Editing a nanobody against a Rhodospirillales cupin

The target is a cupin from a Rhodospirillales bacterium: MIGDFNEIDIEGGWETPEGYPPTVGSKILSGGLDEANRTGRCTLLMRYLPGTDDPRVLSHDFFEEVWVLDGEMDWLDADGGIVQHIPKNSYVCRPPHVPHGPFRSKTGCLILVNFYYADEGE

The starting nanobody, numbered sequentially along its chain: QVQLQESGGGLVQPGGSLRLSCSASGSISSMYSVGWYRQALGKQRELVANIFSDGRIIYIDSVKGRFTISRDNAKNMVYLQMNSLKPEDTAVYFCNAFKVKDEYSGSGSNYWGQGTQVTVSS

In silico complex, binder last:
Amino acid sequence: MIGDFNEIDIEGGWETPEGYPPTVGSKILSGGLDEANRTGRCTLLMRYLPGTDDPRVLSHDFFEEVWVLDGEMDWLDADGGIVQHIPKNSYVCRPPHVPHGPFRSKTGCLILVNFYYADEGE
Amino acid sequence: QVQLQESGGGLVQPGGSLRLSCSASGSISSMYSVGWYRQALGKQRELVANIFSDGRIIYIDSVKGRFTISRDNAKNMVYLQMNSLKPEDTAVYFCNAFKVKDEYSGSGSNYWGQGTQVTVSS
């Protein structure tokens, strides 16, 4: 996991993760999860284009940490009302199985995401 | 399962206009979003315009005011009116439809057409 500094091109090279709306892109910065063995960690960037709307409610068996690096997003309830506005520099750590979403981003955003299993060996 | 077919591409001079059409083999009214993407030679595919099921529309900045996306749900058609075309608009243009399979499972499907070439050359 220790390496040289790398310049990240935030203008291109985005790939839409499977099941995501096409206005969402991601880049894996390091690592990966092994969900079958419940091990590992992954750090990635996700970019939401302005006006992105992701209607899904997600849940998973690993931890997720999120830092909003730029822009903003809204967490929505089932009726589309805003539960929480999430500005730049917001942070959350979600334990396993905590539902999250839907989300909308009026201005677009860039977020840093870290997925991991807590009992991973070092 | 939905199949998409683009048409209306061609060669045009700078400042000219083209109208792209996308024919869907199934209902586009059941899609969460429909839109247009483009891929220039040697570059990654990028969003051009998107319409969500609630009627919201997004465009990338470089096409705002020049391009207009629309849809006809009764005919299962999506359109892109391209005015004031520039050489940098030269690309293969792809139609996309995004369907949410089950909002509580967090899954969705992207359907893509084969693309239509737009060339803007003096």
């Amino acid at each position: 996991m220790i390496g040289d500094f790398n310049e990240i091109d935030i203008e291109g090279g985005w790939e839409t993760p499977e099941g995501y709306p096409p206005t969402v892109g991601s880049k894996i910065l390091s690592g990966g999860l092994d969900e079958a063995n419940r091990t590992g960690r992954c750090t990635l960037l996700m970019r939401y284009l302005p006006g992105t709307d992701d209607p899904r409610v997600l849940s998973h068996d690993f931890f997720e940490e999120v830092w909003v690096l730029d822009g903003e997003m809204d967490w929505l309830d089932a009726d589309g009302g805003i539960v929480q506005h999430i500005p730049k520099n917001s942070y959350v750590c979600r334990p396993p199985h905590v539902p999250h979403g839907p989300f909308r981003s009026k201005t677009g955003c860039l977020i840093l995401v870290n997925f991991y299993y807590a009992d991973e060996g070092e | 399962q939905v199949q998409l077919q683009e048409s209306g591409g061609g060669l045009v001079q700078p400042g000219g206009s083209l109208r792209l059409s996308c024919s869907a083999s199934g209902s586009i009214s059941s899609m969460y979003s429909v839109g247009w993407y483009r891929q220039a030679l040697g570059k990654q595919r990028e969003l051009v315009a998107n319409i969500f099921s609630d009627g919201r529309i997004i465009y990338i900045d470089s096409v705002k005011g020049r391009f207009t996306i629309s849809r006809d749900n009764a005919k299962n058609m999506v359109y892109l009116q391209m005015n004031s075309l520039k050489p940098e608009d030269t690309a293969v243009y792809f139609c996309n439809a995004f369907k949410v399979k089950d909002e509580y499972s967090g899954s969705g499907s992207n359907y893509w057409g084969q693309g239509t070439q737009v060339t803007v050359s003096s």

All structures and effects of sequence changes here were computed by a prediction model, not measured.

Variant 1. Relative to the starting design, Y32F+F98V made a poorer predicted binder, with no reliable pose. In the binder's CDR1, Tyr32 had hydrogen-bonded to target Asp53, while Phe98 in CDR3 had lain against the target loop from Gly19 to Pro22. One edit removed a hydroxyl and the other a broad ring, and either loss could have mattered.

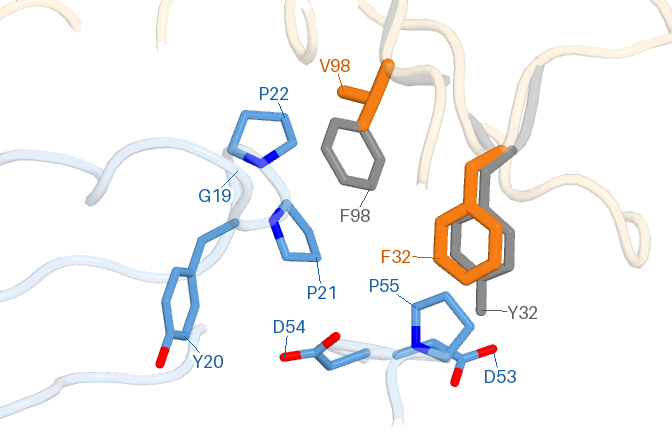
Y32F+F98V overlaid on the earlier pose near target Gly19 to Pro22 and Asp53 to Pro55, with old side chains gray, new ones orange and target residues blue. Dashes in these pictures mark polar contacts in a single prediction; the discussion ignores those that don't recur across predictions.

Variant 2. The short version for R56Q: likely worse binding. The binder's Arg56, in CDR2, had formed a salt bridge with target Asp53 and a hydrogen bond to the Gly51 backbone. Neutral glutamine gave no dependable pose, suggesting that the salt bridge outweighed any repulsion from nearby target Arg104.

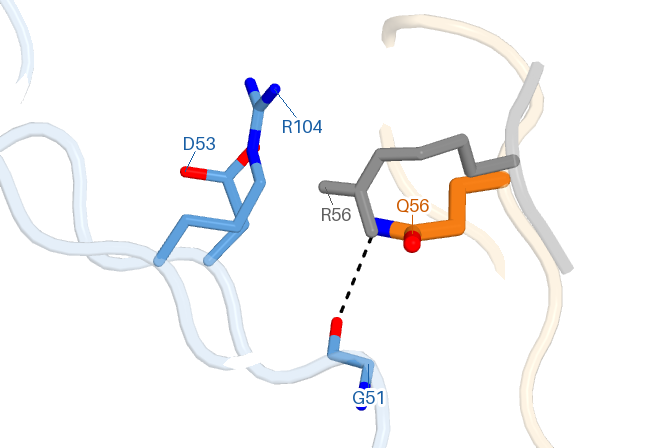
R56Q beside target Gly51, Asp53 and Arg104.

Variant 3. According to the structural model, N96W decreased binding. Asn96, at the base of CDR3, had rested against target Pro22. Tryptophan often stacks well on proline, but the model could not place this variant with confidence, perhaps because the ring lacked room.

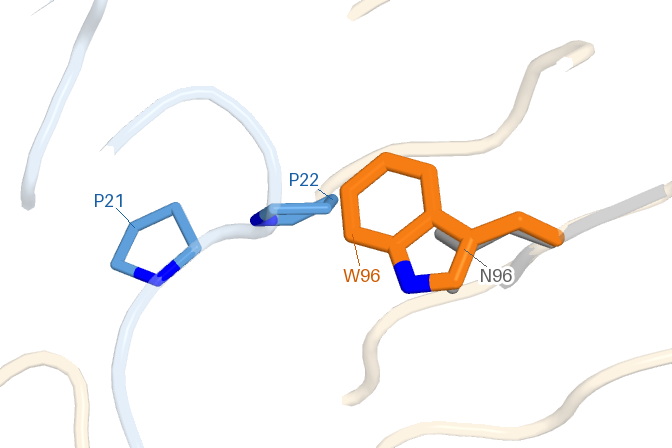
N96W overlaid on the earlier pose near target Pro21 and Pro22.

Variant 4. Predicted engagement of the target waned with G106W. The backbone of Gly106 in CDR3 had hydrogen-bonded to the target's Arg56. No trustworthy pose emerged, and a bulky residue may have crowded the site or restricted a bend that glycine allowed.

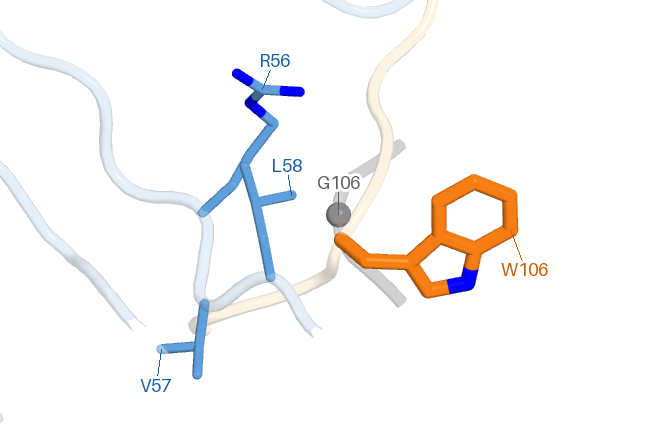
G106W beside target Arg56, Val57 and Leu58.

Variant 5. Against the starting design, F98V+S107A made a poorer modelled binder, again without a clear pose. The binder's Ser107 had only grazed target Gly19 and Arg56, whereas Phe98 had covered four loop residues. F98V, shared with the first variant, was the likelier cause, though it was never tested alone.

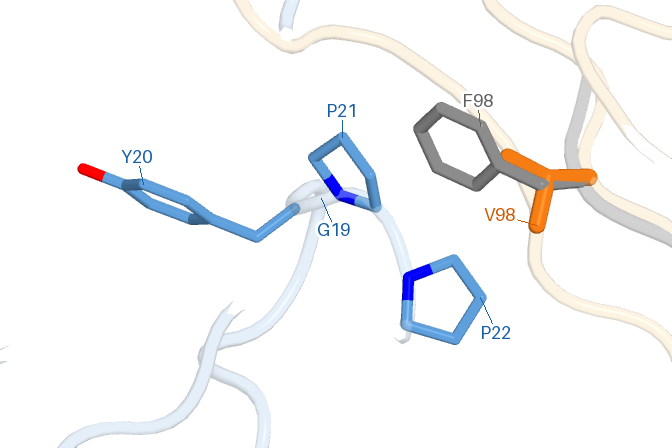
F98V overlaid on the earlier pose near target Gly19 to Pro22.

Variant 6. For R56F+I58L+Y104N, the verdict was likely worse binding, with an uncertain pose. Phenylalanine could not keep binder Arg56's salt bridge to target Asp53. Leucine reshaped the neighboring contact with target Gly51, and binder Tyr104 had only brushed target Val57. The lost charge fit the R56Q result, but the three effects could not be separated.

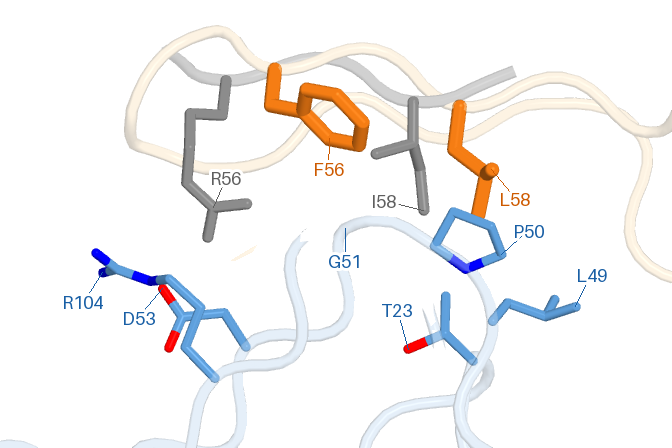
R56F and I58L near target Leu49 to Gly51, Asp53 and Arg104.

Variant 7. In the model, Y32W+Y104G increased binding, and this became the working design. The binder's Trp32 kept the packing on target Asp53 and Pro55 but hydrogen-bonded to the Asp53 backbone, while Gly104 made no lasting contact. Elsewhere, framework Gln44 reached target Gly12, and binder Arg56 lost its bond to Gly51. These mixed changes did not show which edit helped.

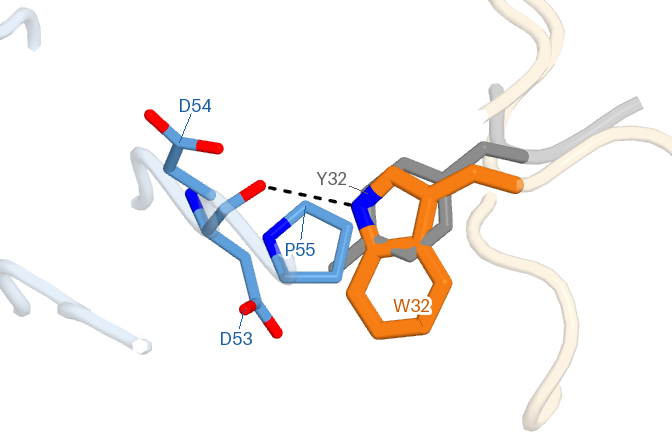
Y32W beside target Asp53, Asp54 and Pro55.

Variant 8. With F98Y, predicted engagement of the target intensified, and the edit joined the working design. Tyrosine preserved the ring's packing along target Gly19 to Pro22 and added a hydrogen bond to the Gly19 backbone. This lone edit suggested the value of a hydroxyl that can reach an exposed backbone without sacrificing the aromatic surface.

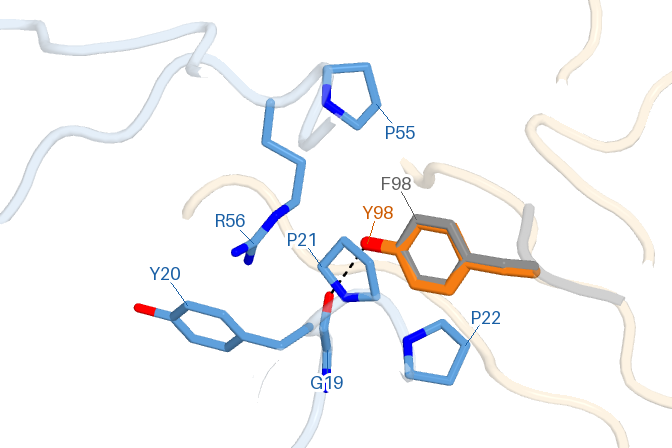
F98Y beside target Gly19 to Pro22, Pro55 and Arg56.

Variant 9. Relative to the working design, Y98W made a roughly equivalent predicted binder, so Tyr98 stayed. Tryptophan hydrogen-bonded to the backbones of target Gly19 and Tyr20, and traded packing on Gly19 for packing on target Pro55 and Arg56. The site apparently accepted a larger aromatic donor, but the wider reach brought no clear gain.

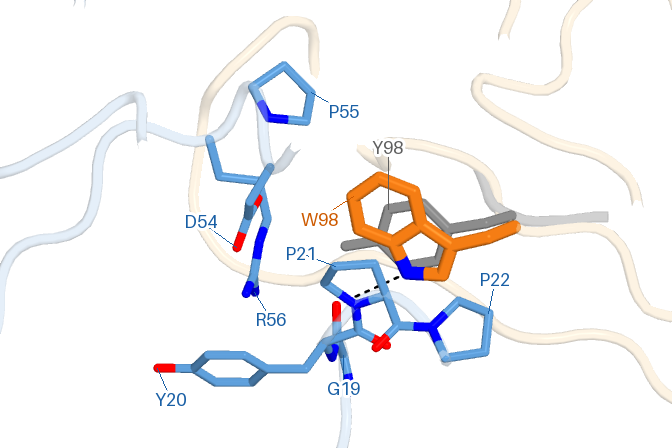
Y98W beside target Gly19 to Pro22 and Asp54 to Arg56.

Variant 10. In short, W32L+Y98M meant likely much worse binding. The binder's Trp32 and Tyr98 had each supplied a ring and a hydrogen bond, to the backbones of target Asp53 and Gly19 respectively. Their replacements were hydrophobic but offered neither feature, which may explain why the model found no convincing pose.

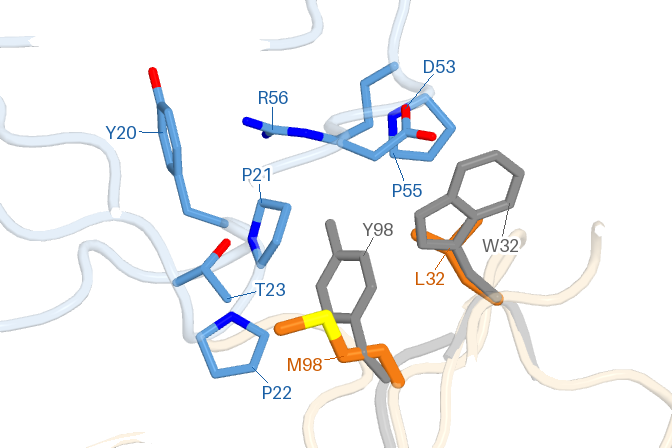
W32L+Y98M overlaid on the earlier pose near target Tyr20 to Thr23, Asp53, Pro55 and Arg56.

Variant 11. The structural model had W32Y+S53N+G108P increasing binding, and all three edits entered the working design. The restored Tyr32 again hydrogen-bonded to target Asp53, while binder position 53 made no consistent contact before or after. Pro108 gave up glycine's backbone hydrogen bond with target Gly19 and only skimmed Glu18. Binder Gln44 gained a bond to the target's Trp14 backbone, and binder Leu47 and Tyr98 reached target Thr23 and Pro55, though binder Asn96 and Gly106 lost contacts. Proline may have stiffened CDR3, but no edit could be credited individually.

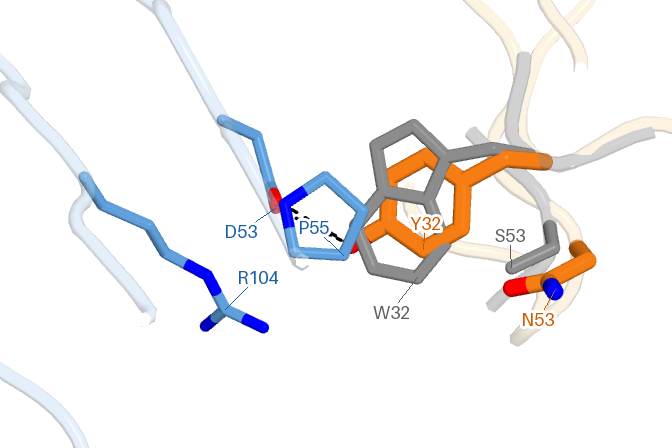
W32Y and S53N near target Asp53, Pro55 and Arg104.

Variant 12. Modelled engagement waned sharply with K101G+N110G, leaving no reliable pose. In CDR3, Lys101 had formed a salt bridge with target Glu18, and Asn110 had bonded to the target's Tyr20 backbone and touched Pro22. Two glycines removed both side chains and probably loosened the loop as well.

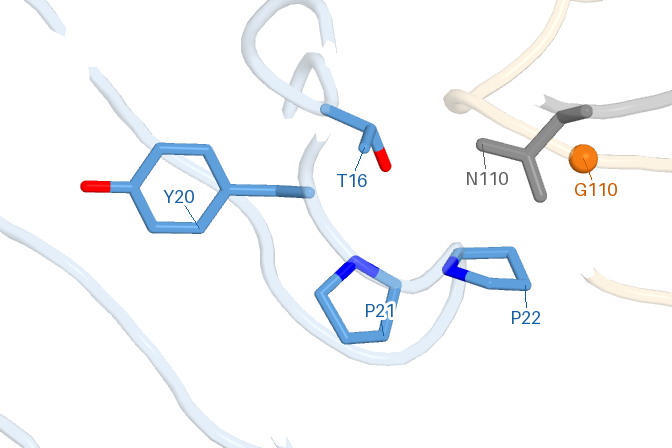
N110G near target Thr16 and Tyr20 to Pro22.

Variant 13. Compared with the working design, R56N+N96M made a far poorer predicted binder that the model could not confidently place. Binder Asn96 had by then been only lightly touching target Pro22, but binder Arg56 still paired with target Asp53. Losing that charge was a plausible cause, although a longer side chain at 96 might also have crowded the interface.

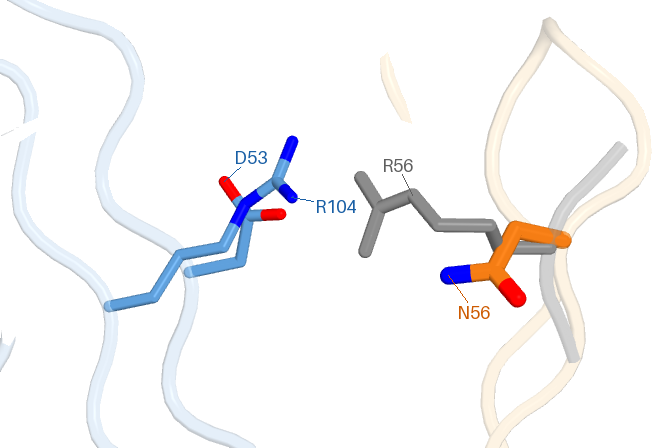
R56N overlaid on the earlier pose near target Asp53 and Arg104.

Variant 14. The outlook for Y98V+S109D was likely much worse binding, with no settled pose. Valine removed binder Tyr98's bond to target Gly19 and its ring against Tyr20, Pro21 and Pro55. Binder Ser109 had also sat against Gly19, so aspartate there may have been repelled by neighboring target Glu18.

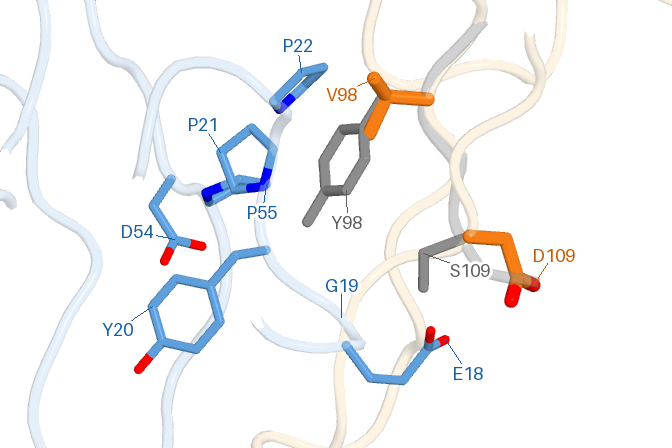
Y98V+S109D overlaid on the earlier pose near target Glu18 to Pro22, Asp54 and Pro55.

Variant 15. According to the model, N110L greatly decreased binding. The binder's Leu110 packed on target Thr16 and Pro22 but could not make asparagine's hydrogen bond to the Tyr20 backbone. Surrounding contacts shifted too: framework Tyr37 gained a bond to the target's Pro22 backbone, while Trp112 lost touch with that proline. Hydrophobic packing seemed a poor substitute for the polar anchor.

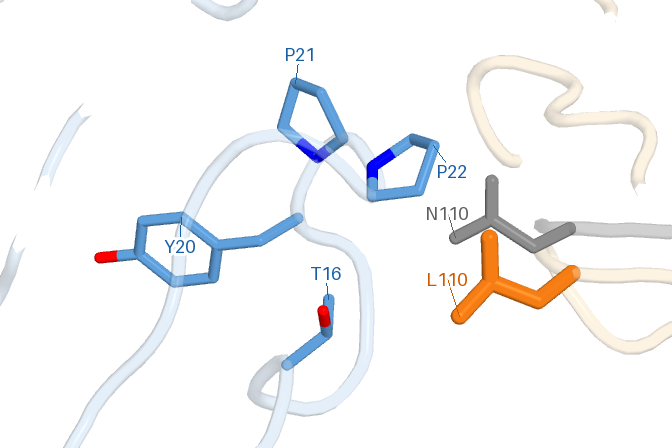
N110L beside target Thr16 and Tyr20 to Pro22.

Variant 16. Predicted engagement fell steeply with I58A+S109N. Binder Ala58 lost isoleucine's contact with target Gly51, while Asn109 kept its packing on target Gly19 and added a hydrogen bond to that backbone. Binder Gln44 also lost its bond to target Trp14, and Tyr98 left target Pro55. The new bond apparently could not offset these losses, though either edit might have been responsible.

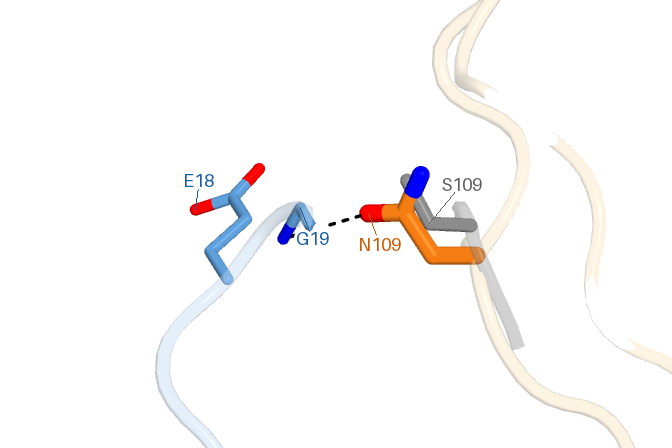
S109N beside target Glu18 and Gly19.

The best design overall was variant 11, which carried S53N+F98Y+Y104G+G108P relative to the start, with position 32 back to tyrosine. It had a confidently modelled interface and was predicted to bind far better than the starting nanobody.

Its sequence: QVQLQESGGGLVQPGGSLRLSCSASGSISSMYSVGWYRQALGKQRELVANIFNDGRIIYIDSVKGRFTISRDNAKNMVYLQMNSLKPEDTAVYFCNAYKVKDEGSGSPSNYWGQGTQVTVSS

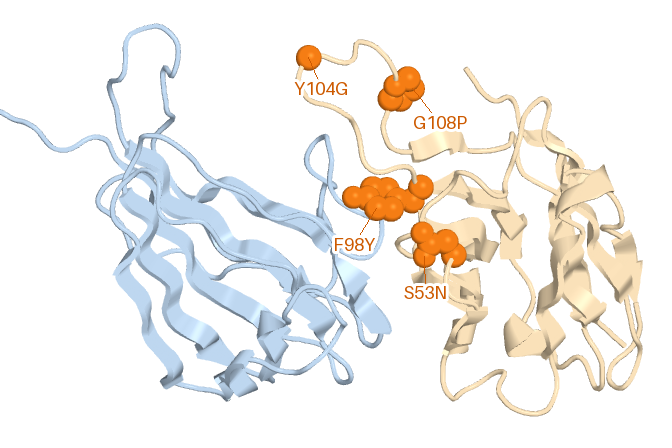
The final complex, with the target pale blue, the binder pale orange and side chains that differ from the start as orange spheres.

The predictions favored a binder that gripped two main patches. Along the target's Glu18 to Pro22 loop, they preferred an aromatic hydrogen-bond donor at binder position 98, either tyrosine or tryptophan, and asparagine at 110 to meet the Tyr20 backbone. Binder Lys101 supplied a positive partner for Glu18, though its role was never isolated. Around target Asp53 and Pro55, they favored arginine at binder 56 and a hydrogen-bonding aromatic at 32. Binder Phe52 and Ile58 added packing there, while framework Tyr37, Gln44, Leu47 and Trp112 extended the contact to target Pro22, Thr23 and Gly12 to Trp14.

The changes to avoid, on these predictions, were removing the charge at binder 56, putting leucine at 110, and placing tryptophan at 96 or 106. Nonaromatic residues at 32 or 98 and alanine at 58 also looked unfavorable, although those were only tried alongside other edits.